Researcher: The target is ApaG, a protein from Pseudomonadota, possibly shown here as a single domain. The binder is a nanobody, with residues numbered straight along the chain.
Target sequence: MDSFTTKTYSEITHAIRVSATPFFIDEESSHEQSQYLWAYQIRIENLSPHEVQLKRRHWEILDAYGHKQLIDGDGIIGQQPTIKPGDAIEYTSSAPLPTPSGVMQGYYVMVSNTGEELEVTIPAFSLDSPYQARIIN
Starting nanobody, the first parent: EVQLVESGGGLVQTGDSLRLSCAASGSISGRVFEAWFRQAPGKQRELVARVLSSGSTNYADFAKVRFTISRDTAKQTVYLQMSSLRPEDTAVYYCAVRTISGRYWGQGTQVTVSS

Predicted structure:
Amino acid sequence: MDSFTTKTYSEITHAIRVSATPFFIDEESSHEQSQYLWAYQIRIENLSPHEVQLKRRHWEILDAYGHKQLIDGDGIIGQQPTIKPGDAIEYTSSAPLPTPSGVMQGYYVMVSNTGEELEVTIPAFSLDSPYQARIIN
Amino acid sequence: EVQLVESGGGLVQTGDSLRLSCAASGSISGRVFEAWFRQAPGKQRELVARVLSSGSTNYADFAKVRFTISRDTAKQTVYLQMSSLRPEDTAVYYCAVRTISGRYWGQGTQVTVSS
């Protein structure tokens, strides 16, 4: 594991692997204005024998004040991609917070080529920055 | 090589509307946000509006009411709809795209609002 690489979080549900890698974007953030921006890269790998189509996403974003934002929408980045057995897709999206740390988690709703609807877990991952509170003892 | 190409600028009258467009030539993967900035003569370049890859938008105070940023993902095009234009909106308007590794800039399009 590269110690200078951001941490990658991973979970497998219904033989679909979802991996999330967050990146704090310091130059687009302002500590003075309490504006913090992360990018996150998602990789979705279909380890199942069935083709799946991503239909919807659900995200829960918790900031350091304990405020929760819910996102429920169609597809990802304007698309509802189909993933063949053994294939993977990747995309990048972003998360602005008013706090220097937070947590994201959620799930995708996918439909297999058999017609089955699947709830595929997105692993919980922390949004960390150099400005967040530290436990020092 | 990726280039951002702005269009839609021009000379208009106070109170008019304009729609600016920004199209990417080439592929830009991993977009964090698309944005419009502007630079008036003798002033620093300033954010007008941005749209995050999540779909969330941010506007500068002067733009909140009169300007709308939008995105057509299929065409890889971002728009700035400007209405109720004023002489103080006169500037070169720049398209920008942010990725994890940095920003890409267009060459700009001139908007001139006469009284």
């Amino acid at each position: 594991m590269d110690s200078f690489t951001t941490k990658t979080y991973s979970e497998i549900t219904h033989a679909i692997r979802v991996s999330a890698t967050p990146f704090f974007i310091d130059e687009e953030s302002s500590h003075e204005q309490s504006q913090y921006l992360w990018a996150y890269q998602i990789r979705i790998e279909n380890l199942s024998p069935h083709e799946v189509q991503l239909k919807r996403r659900h995200w829960e974003i918790l900031d350091a004040y304990g405020h929760k934002q819910l996102i429920d929408g169609d597809g990802i980045i304007g698309q509802q991609p189909t993933i063949k057995p053994g294939d993977a897709i990747e995309y990048t999206s972003s998360a602005p917070l008013p706090t220097p740390s937070g947590v994201m988690q959620g799930y995708y709703v996918m439909v297999s080529n058999t017609g089955e609807e699947l709830e595929v877990t997105i692993p919980a991952f922390s949004l960390d920055s150099p400005y967040q509170a530290r436990i020092i003892n | 090589e990726v280039q951002l190409v702005e269009s839609g600028g021009g000379l208009v009258q106070t109170g008019d509307s304009l729609r600016l467009s920004c199209a990417a030539s080439g592929s830009i993967s991993g977009r964090v946000f698309e944005a419009w900035f502007r630079q008036a003569p003798g002033k620093q370049r300033e954010l007008v509006a941005r749209v995050l890859s999540s779909g969330s938008t941010n506007y500068a105070d002067f733009a909140k009411v009169r300007f709308t940023i939008s995105r057509d993902t299929a065409k890889q095009t971002v728009y700035l709809q400007m209405s109720s234009l004023r002489p103080e909106d006169t500037a070169v308007y720049y398209c920008a795209v942010r990725t994890i590794s940095g920003r890409y800039w267009g060459q700009g399009t001139q908007v001139t609002v006469s009284s």
How does it sit?

Modeller: All three CDRs touch the target. In CDR1, binder Val32 lies against target Ile25 and Ala39, and Phe33 against Glu28 and Leu37. In CDR2, Leu52 meets target Leu37 and Pro96, while Ser53 hydrogen-bonds to Ser93 and Ser94. In CDR3, Ile100 covers target Phe23 and Ala39, Arg98 forms salt bridges with Glu27 and Glu28, and Arg103 forms one with Glu28. All of this is computed, not measured: the structures are models, and each edit's effect is inferred from how a structure predictor scores the interface.

Researcher: Start in CDR3 with I100P. What happens to affinity?

Modeller: Affinity is predicted to decrease, by a large margin. In the parent, Ile100 fills an apolar spot beside target Phe23 and Ala39. With Pro100 the model no longer places the interface confidently, so no new contacts can be read. Proline is also apolar, but it is smaller and more rigid than isoleucine, which may be why it fails as a substitute. The parent stays.

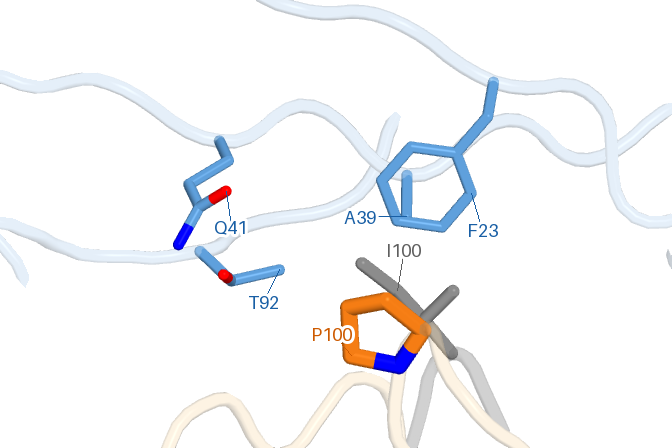
I100P in close-up, with the old side chain gray, the new one orange, and target Phe23, Ala39, Gln41 and Thr92 blue. These views use one predicted model apiece and draw its polar contacts as dashes; the text counts only contacts that most of the models share.

Researcher: Next, S53N/I100Y, one edit in CDR2 and one in CDR3. Is this variant stickier?

Modeller: No, it is predicted to be much less sticky. The parent's Ser53 hydrogen-bonds to target Ser93 and Ser94, and Ile100 sits on Phe23 and Ala39. Neither new residue gets a trustworthy placement. Tyrosine is bulkier than isoleucine and carries a polar hydroxyl, so it may suit that apolar spot poorly, but the pair doesn't show which edit does the harm. The parent is unchanged.

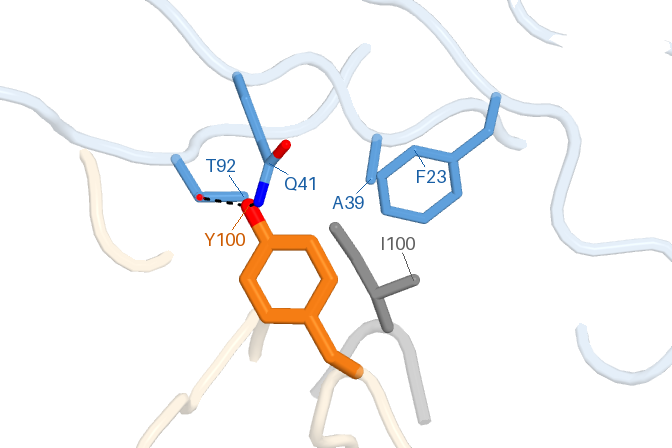
The I100Y edit, drawn with target Phe23, Ala39, Gln41 and Thr92.

Researcher: Then S54D/R98D, in CDR2 and CDR3. What is the outcome for complex formation?

Modeller: Complex formation is predicted to be strongly disfavoured. Ser54 only grazes target Ser93 and Ser94, whereas Arg98 forms salt bridges with Glu27 and Glu28. The variant's interface can't be modelled with confidence. A likely reason is charge: Asp98 would put a negative group where the target is already negative. Asp54 could contribute too. The parent stays as it was.

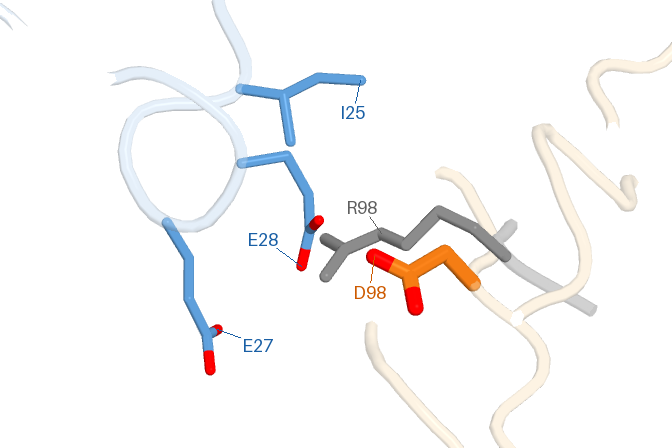
The R98D edit near target Ile25, Glu27 and Glu28.

Researcher: How would you classify F33R/S54T, in CDR1 and CDR2?

Modeller: Affinity-reducing, by prediction, though less drastically than the variants so far. Arg33 gains a salt bridge with target Glu28 but gives up Phe33's contact with Leu37. Binder Arg50 also turns to Glu28, while Arg98 loses its contacts there and Val32 loses Ile25. Thr54 touches the target as lightly as Ser54 did. It looks as if the new positive charge competes for the same glutamate instead of adding to the grip. The parent is kept.

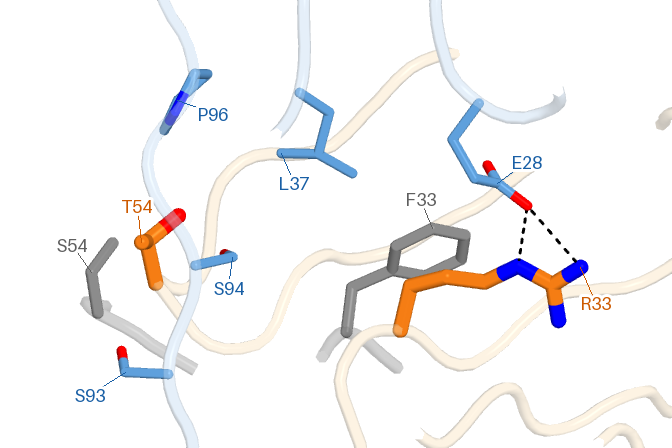
F33R and S54T, with target Glu28, Leu37, Ser93, Ser94 and Pro96 shown.

Researcher: Would I regret ordering L52W/S54N, both in CDR2?

Modeller: Probably; binding is predicted to get much worse. Leu52 rests on target Leu37 and Pro96 in the parent, and Ser54 makes only slight contact. The model settles on no reliable arrangement for the variant. Tryptophan is apolar enough for that patch but much larger than leucine, so size may be the problem. Asn54 can't be ruled out as a cause. The parent holds.

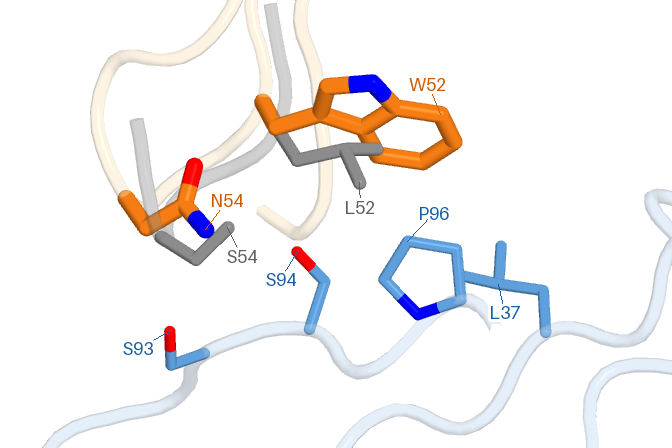
L52W and S54N beside target Leu37, Ser93, Ser94 and Pro96.

Researcher: Staying in CDR2, what does S53A/S54P do to affinity?

Modeller: Affinity is predicted to increase, a plain gain. Ser53's hydrogen bonds to target Ser93 and Ser94 disappear. In their place, Ala53 lies against Ser93 and Pro54 against Ser94. Close contact from small apolar side chains may serve this stretch better than those hydrogen bonds, though the two edits aren't separated. Both carry forward, so the parent now has Ala53 and Pro54.

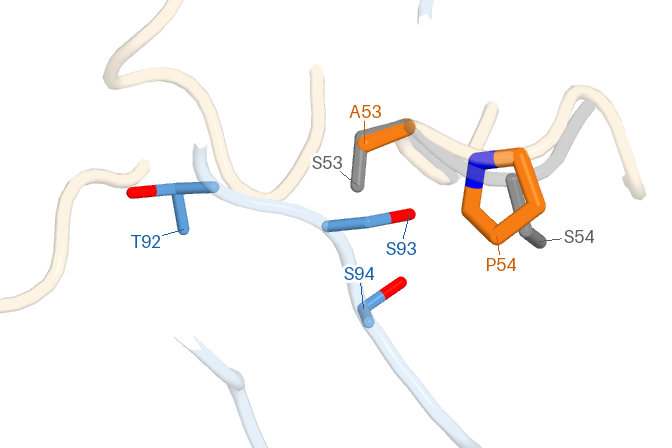
S53A and S54P against target Thr92, Ser93 and Ser94.

Researcher: On that parent, F33W/A53G, in CDR1 and CDR2. Stickier?

Modeller: No, much less sticky by prediction. Trp33 keeps the contact with target Glu28 but loses Leu37. Gly53 loses Ala53's packing on Ser93, although its backbone now hydrogen-bonds to Ser94. Tryptophan's extra bulk may fit badly where phenylalanine sat, but the glycine could matter as well. The parent remains.

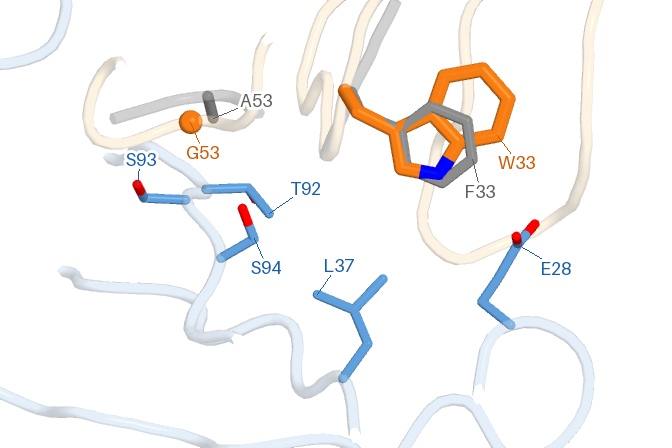
F33W and A53G, drawn with target Glu28, Leu37, Thr92, Ser93 and Ser94.

Researcher: What about complex formation with R31K/P54L, in CDR1 and CDR2?

Modeller: It is predicted to be strongly disfavoured. Arg31 only brushes target Thr92, and Pro54 sits on Ser94. The variant has no dependable pose, so its contacts can't explain the drop. Lysine keeps the positive charge and leucine stays apolar, so simple chemistry offers no clear reason either. Neither edit is kept.

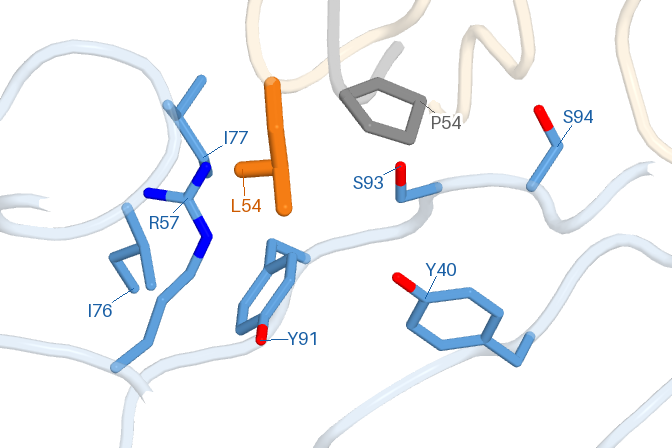
The P54L edit, with target Tyr40, Arg57, Ile76, Ile77, Tyr91, Ser93 and Ser94 in view.

Researcher: Classify G30N/V32L, both in CDR1.

Modeller: Affinity-reducing, and strongly so in the prediction. Yet the contacts look richer. Asn30 hydrogen-bonds to the backbone of target Thr92, which Gly30 hardly reached. Leu32 keeps Ile25 and Ala39, adds Ser94, and gains a backbone hydrogen bond to Ser94. The contacts therefore don't explain the loss. The parent stands.

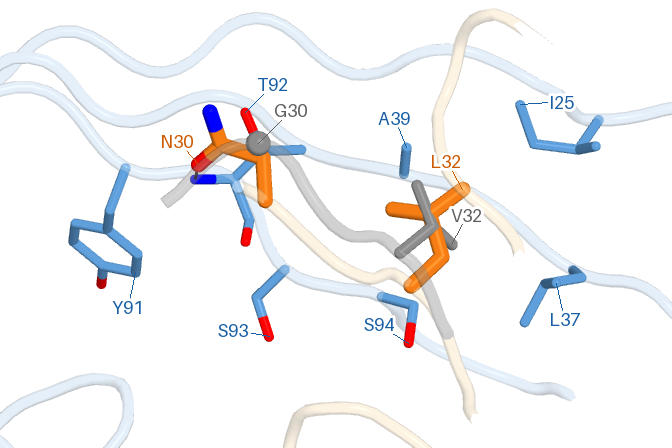
G30N and V32L near target Ile25, Leu37, Ala39, Tyr91, Thr92, Ser93 and Ser94.

Researcher: S29W/G30R is also in CDR1. Something I'd regret ordering?

Modeller: No, binding is predicted to improve plainly. Ser29 touches target Tyr91 and pairs with Thr92 backbone to backbone. Trp29 keeps both and spreads over Ile76, Ile77, Gln79 and Pro81. Nearby, binder Ile28 now meets Ile77, and Leu52 regains a contact with Leu37. Arg30 touches Thr92 as lightly as Gly30 did. The large aromatic surface on this mostly apolar loop is the likelier source of the gain, though the arginine isn't tested alone. Both edits join the parent.

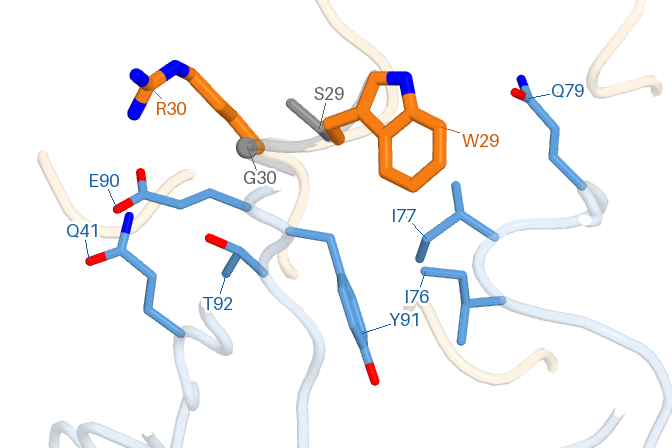
S29W and G30R, with target Gln41, Ile76, Ile77, Gln79, Glu90, Tyr91 and Thr92.

Researcher: Now a single CDR3 edit, R103L. Effect on affinity?

Modeller: Affinity is predicted to decrease, clearly but not drastically. Arg103 forms a salt bridge with target Glu28, while Leu103 barely reaches it, and binder Leu52 loses Leu37. With no other edit present, the drop belongs to this one, and the lost charge pairing is the natural explanation. Arg103 stays in the parent.

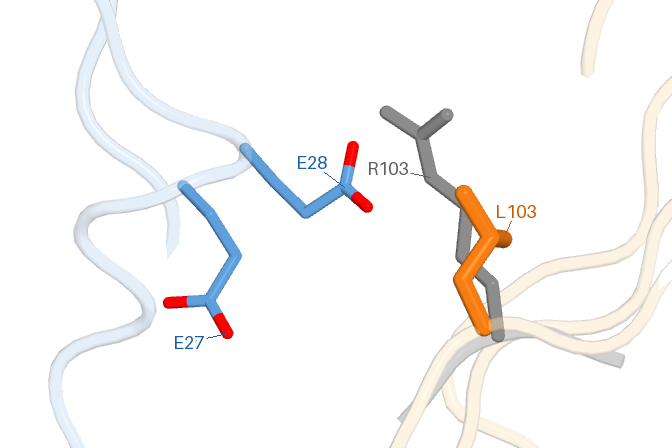
R103L beside target Glu27 and Glu28.

Researcher: Does A53S/R98N, in CDR2 and CDR3, make the binder stickier?

Modeller: No, it is predicted to be far less sticky. The parent's Ala53 lies on target Ser93, and Arg98 forms salt bridges with Glu27 and Glu28. The variant's binding pose is too uncertain to read. Asparagine is polar but uncharged, so it can't replace those salt bridges, which probably hurts. How much Ser53 adds is unknown. The parent is retained.

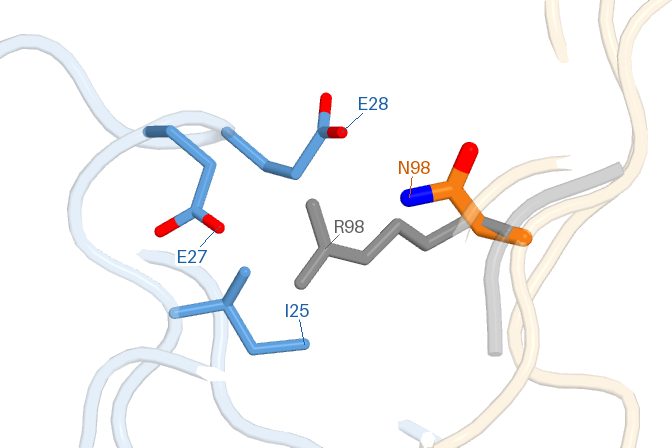
The R98N edit laid onto the earlier design's pose, with target Ile25, Glu27 and Glu28.

Researcher: R31K/F33Y, both in CDR1: how does complex formation fare?

Modeller: It is predicted to be strongly disfavoured. Tyr33 still touches target Glu28 and hydrogen-bonds to it, and binder Arg50 adds a salt bridge there, but the contact with Leu37 is gone. Lys31 grazes Thr92 much as Arg31 did. Tyrosine's polar hydroxyl may be unwelcome near Leu37, though so large a drop isn't really accounted for. The parent doesn't change.

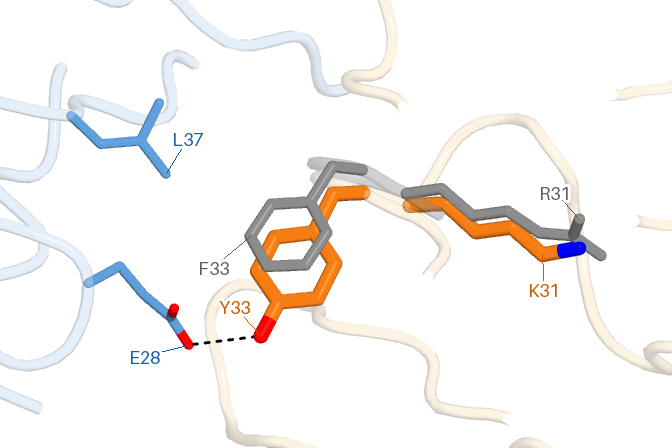
F33Y and R31K, drawn with target Glu28 and Leu37.

Researcher: And R50I/I100N, in CDR2 and CDR3? Enhancing, reducing or neutral?

Modeller: Affinity-reducing, again by a large predicted margin. Arg50 only skims target Glu28 and Leu37 in the parent, while Ile100 covers Phe23, Ala39 and Thr92. No believable pose emerges for the variant. Polar asparagine is a poor match for the apolar surface that isoleucine covers, which may be the main fault, but losing Arg50's charge could add to it. The parent stays.

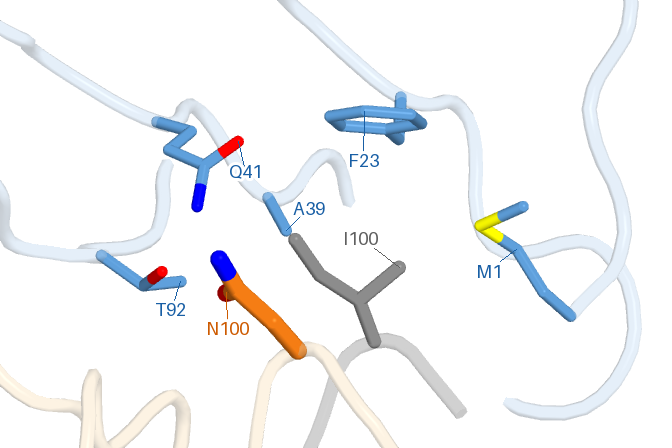
The I100N edit laid onto the earlier design's pose, with target Met1, Phe23, Ala39, Gln41 and Thr92.

Researcher: R31F, alone in CDR1. Would I regret that one?

Modeller: No, binding is predicted to improve plainly. The direct contacts don't show why: Arg31 just touches target Thr92 and Ser93, and Phe31 just touches Thr92. The gain does belong to this edit, since nothing else changes. Phe31 joins the parent.

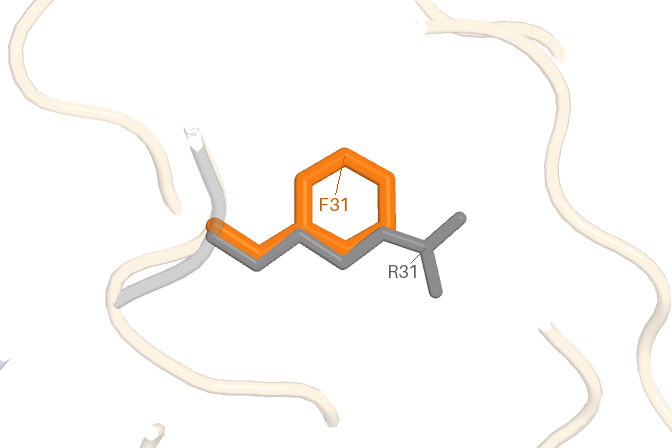
R31F in close-up, where no target residue is near enough to be drawn.

Researcher: So where does that leave the design?

Modeller: This last parent is the best overall, and it is predicted to be far better than the start. It carries S29W/G30R/R31F in CDR1 and S53A/S54P in CDR2. Its modelled interface is confident, and Arg30 now forms a salt bridge with target Glu90.
Final nanobody: EVQLVESGGGLVQTGDSLRLSCAASGSIWRFVFEAWFRQAPGKQRELVARVLAPGSTNYADFAKVRFTISRDTAKQTVYLQMSSLRPEDTAVYYCAVRTISGRYWGQGTQVTVSS

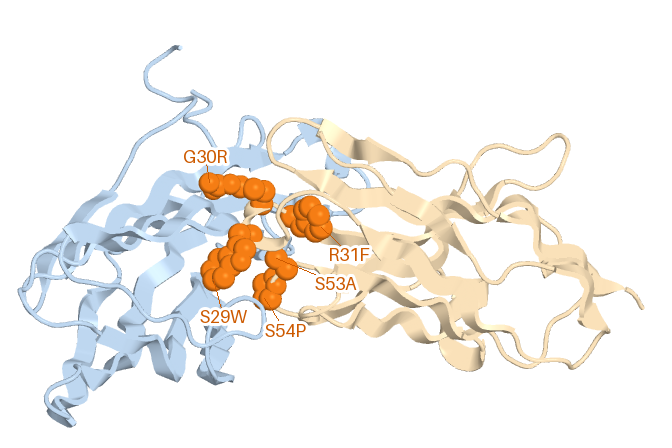
The whole final complex, target pale blue and nanobody pale orange, with the side chains that differ from the start as orange spheres.

Researcher: What does this target want from a binder?

Modeller: The predictions favor an apolar centre flanked by positive charge. At position 100, isoleucine suits target Phe23 and Ala39; proline alone fails there, and tyrosine and asparagine fail in pairs. Phe33 and Leu52 serve Leu37, and every replacement tried at either loses, always alongside another edit. Val32 is also best left alone, on one paired test.

Facing Glu27 and Glu28, keep arginine at 98 and 103. The evidence is cleanest at 103, where leucine was tried by itself; at 98, aspartate and asparagine each came with a second edit. Adding another arginine at 33 doesn't help.

Along Ser93 and Ser94, the predictions favor alanine at 53 with proline at 54, a pair never split. At 29, a broad aromatic such as tryptophan covers Ile76, Ile77 and Tyr91, tested only together with Arg30. Phenylalanine is favored at 31 for reasons the contacts don't reveal. Above all, avoid negative charge near the glutamates and polar or ill-fitting side chains in the apolar centre, and don't count contacts as proof: G30N/V32L gains several and still loses. Whether any of these designs really binds remains unknown.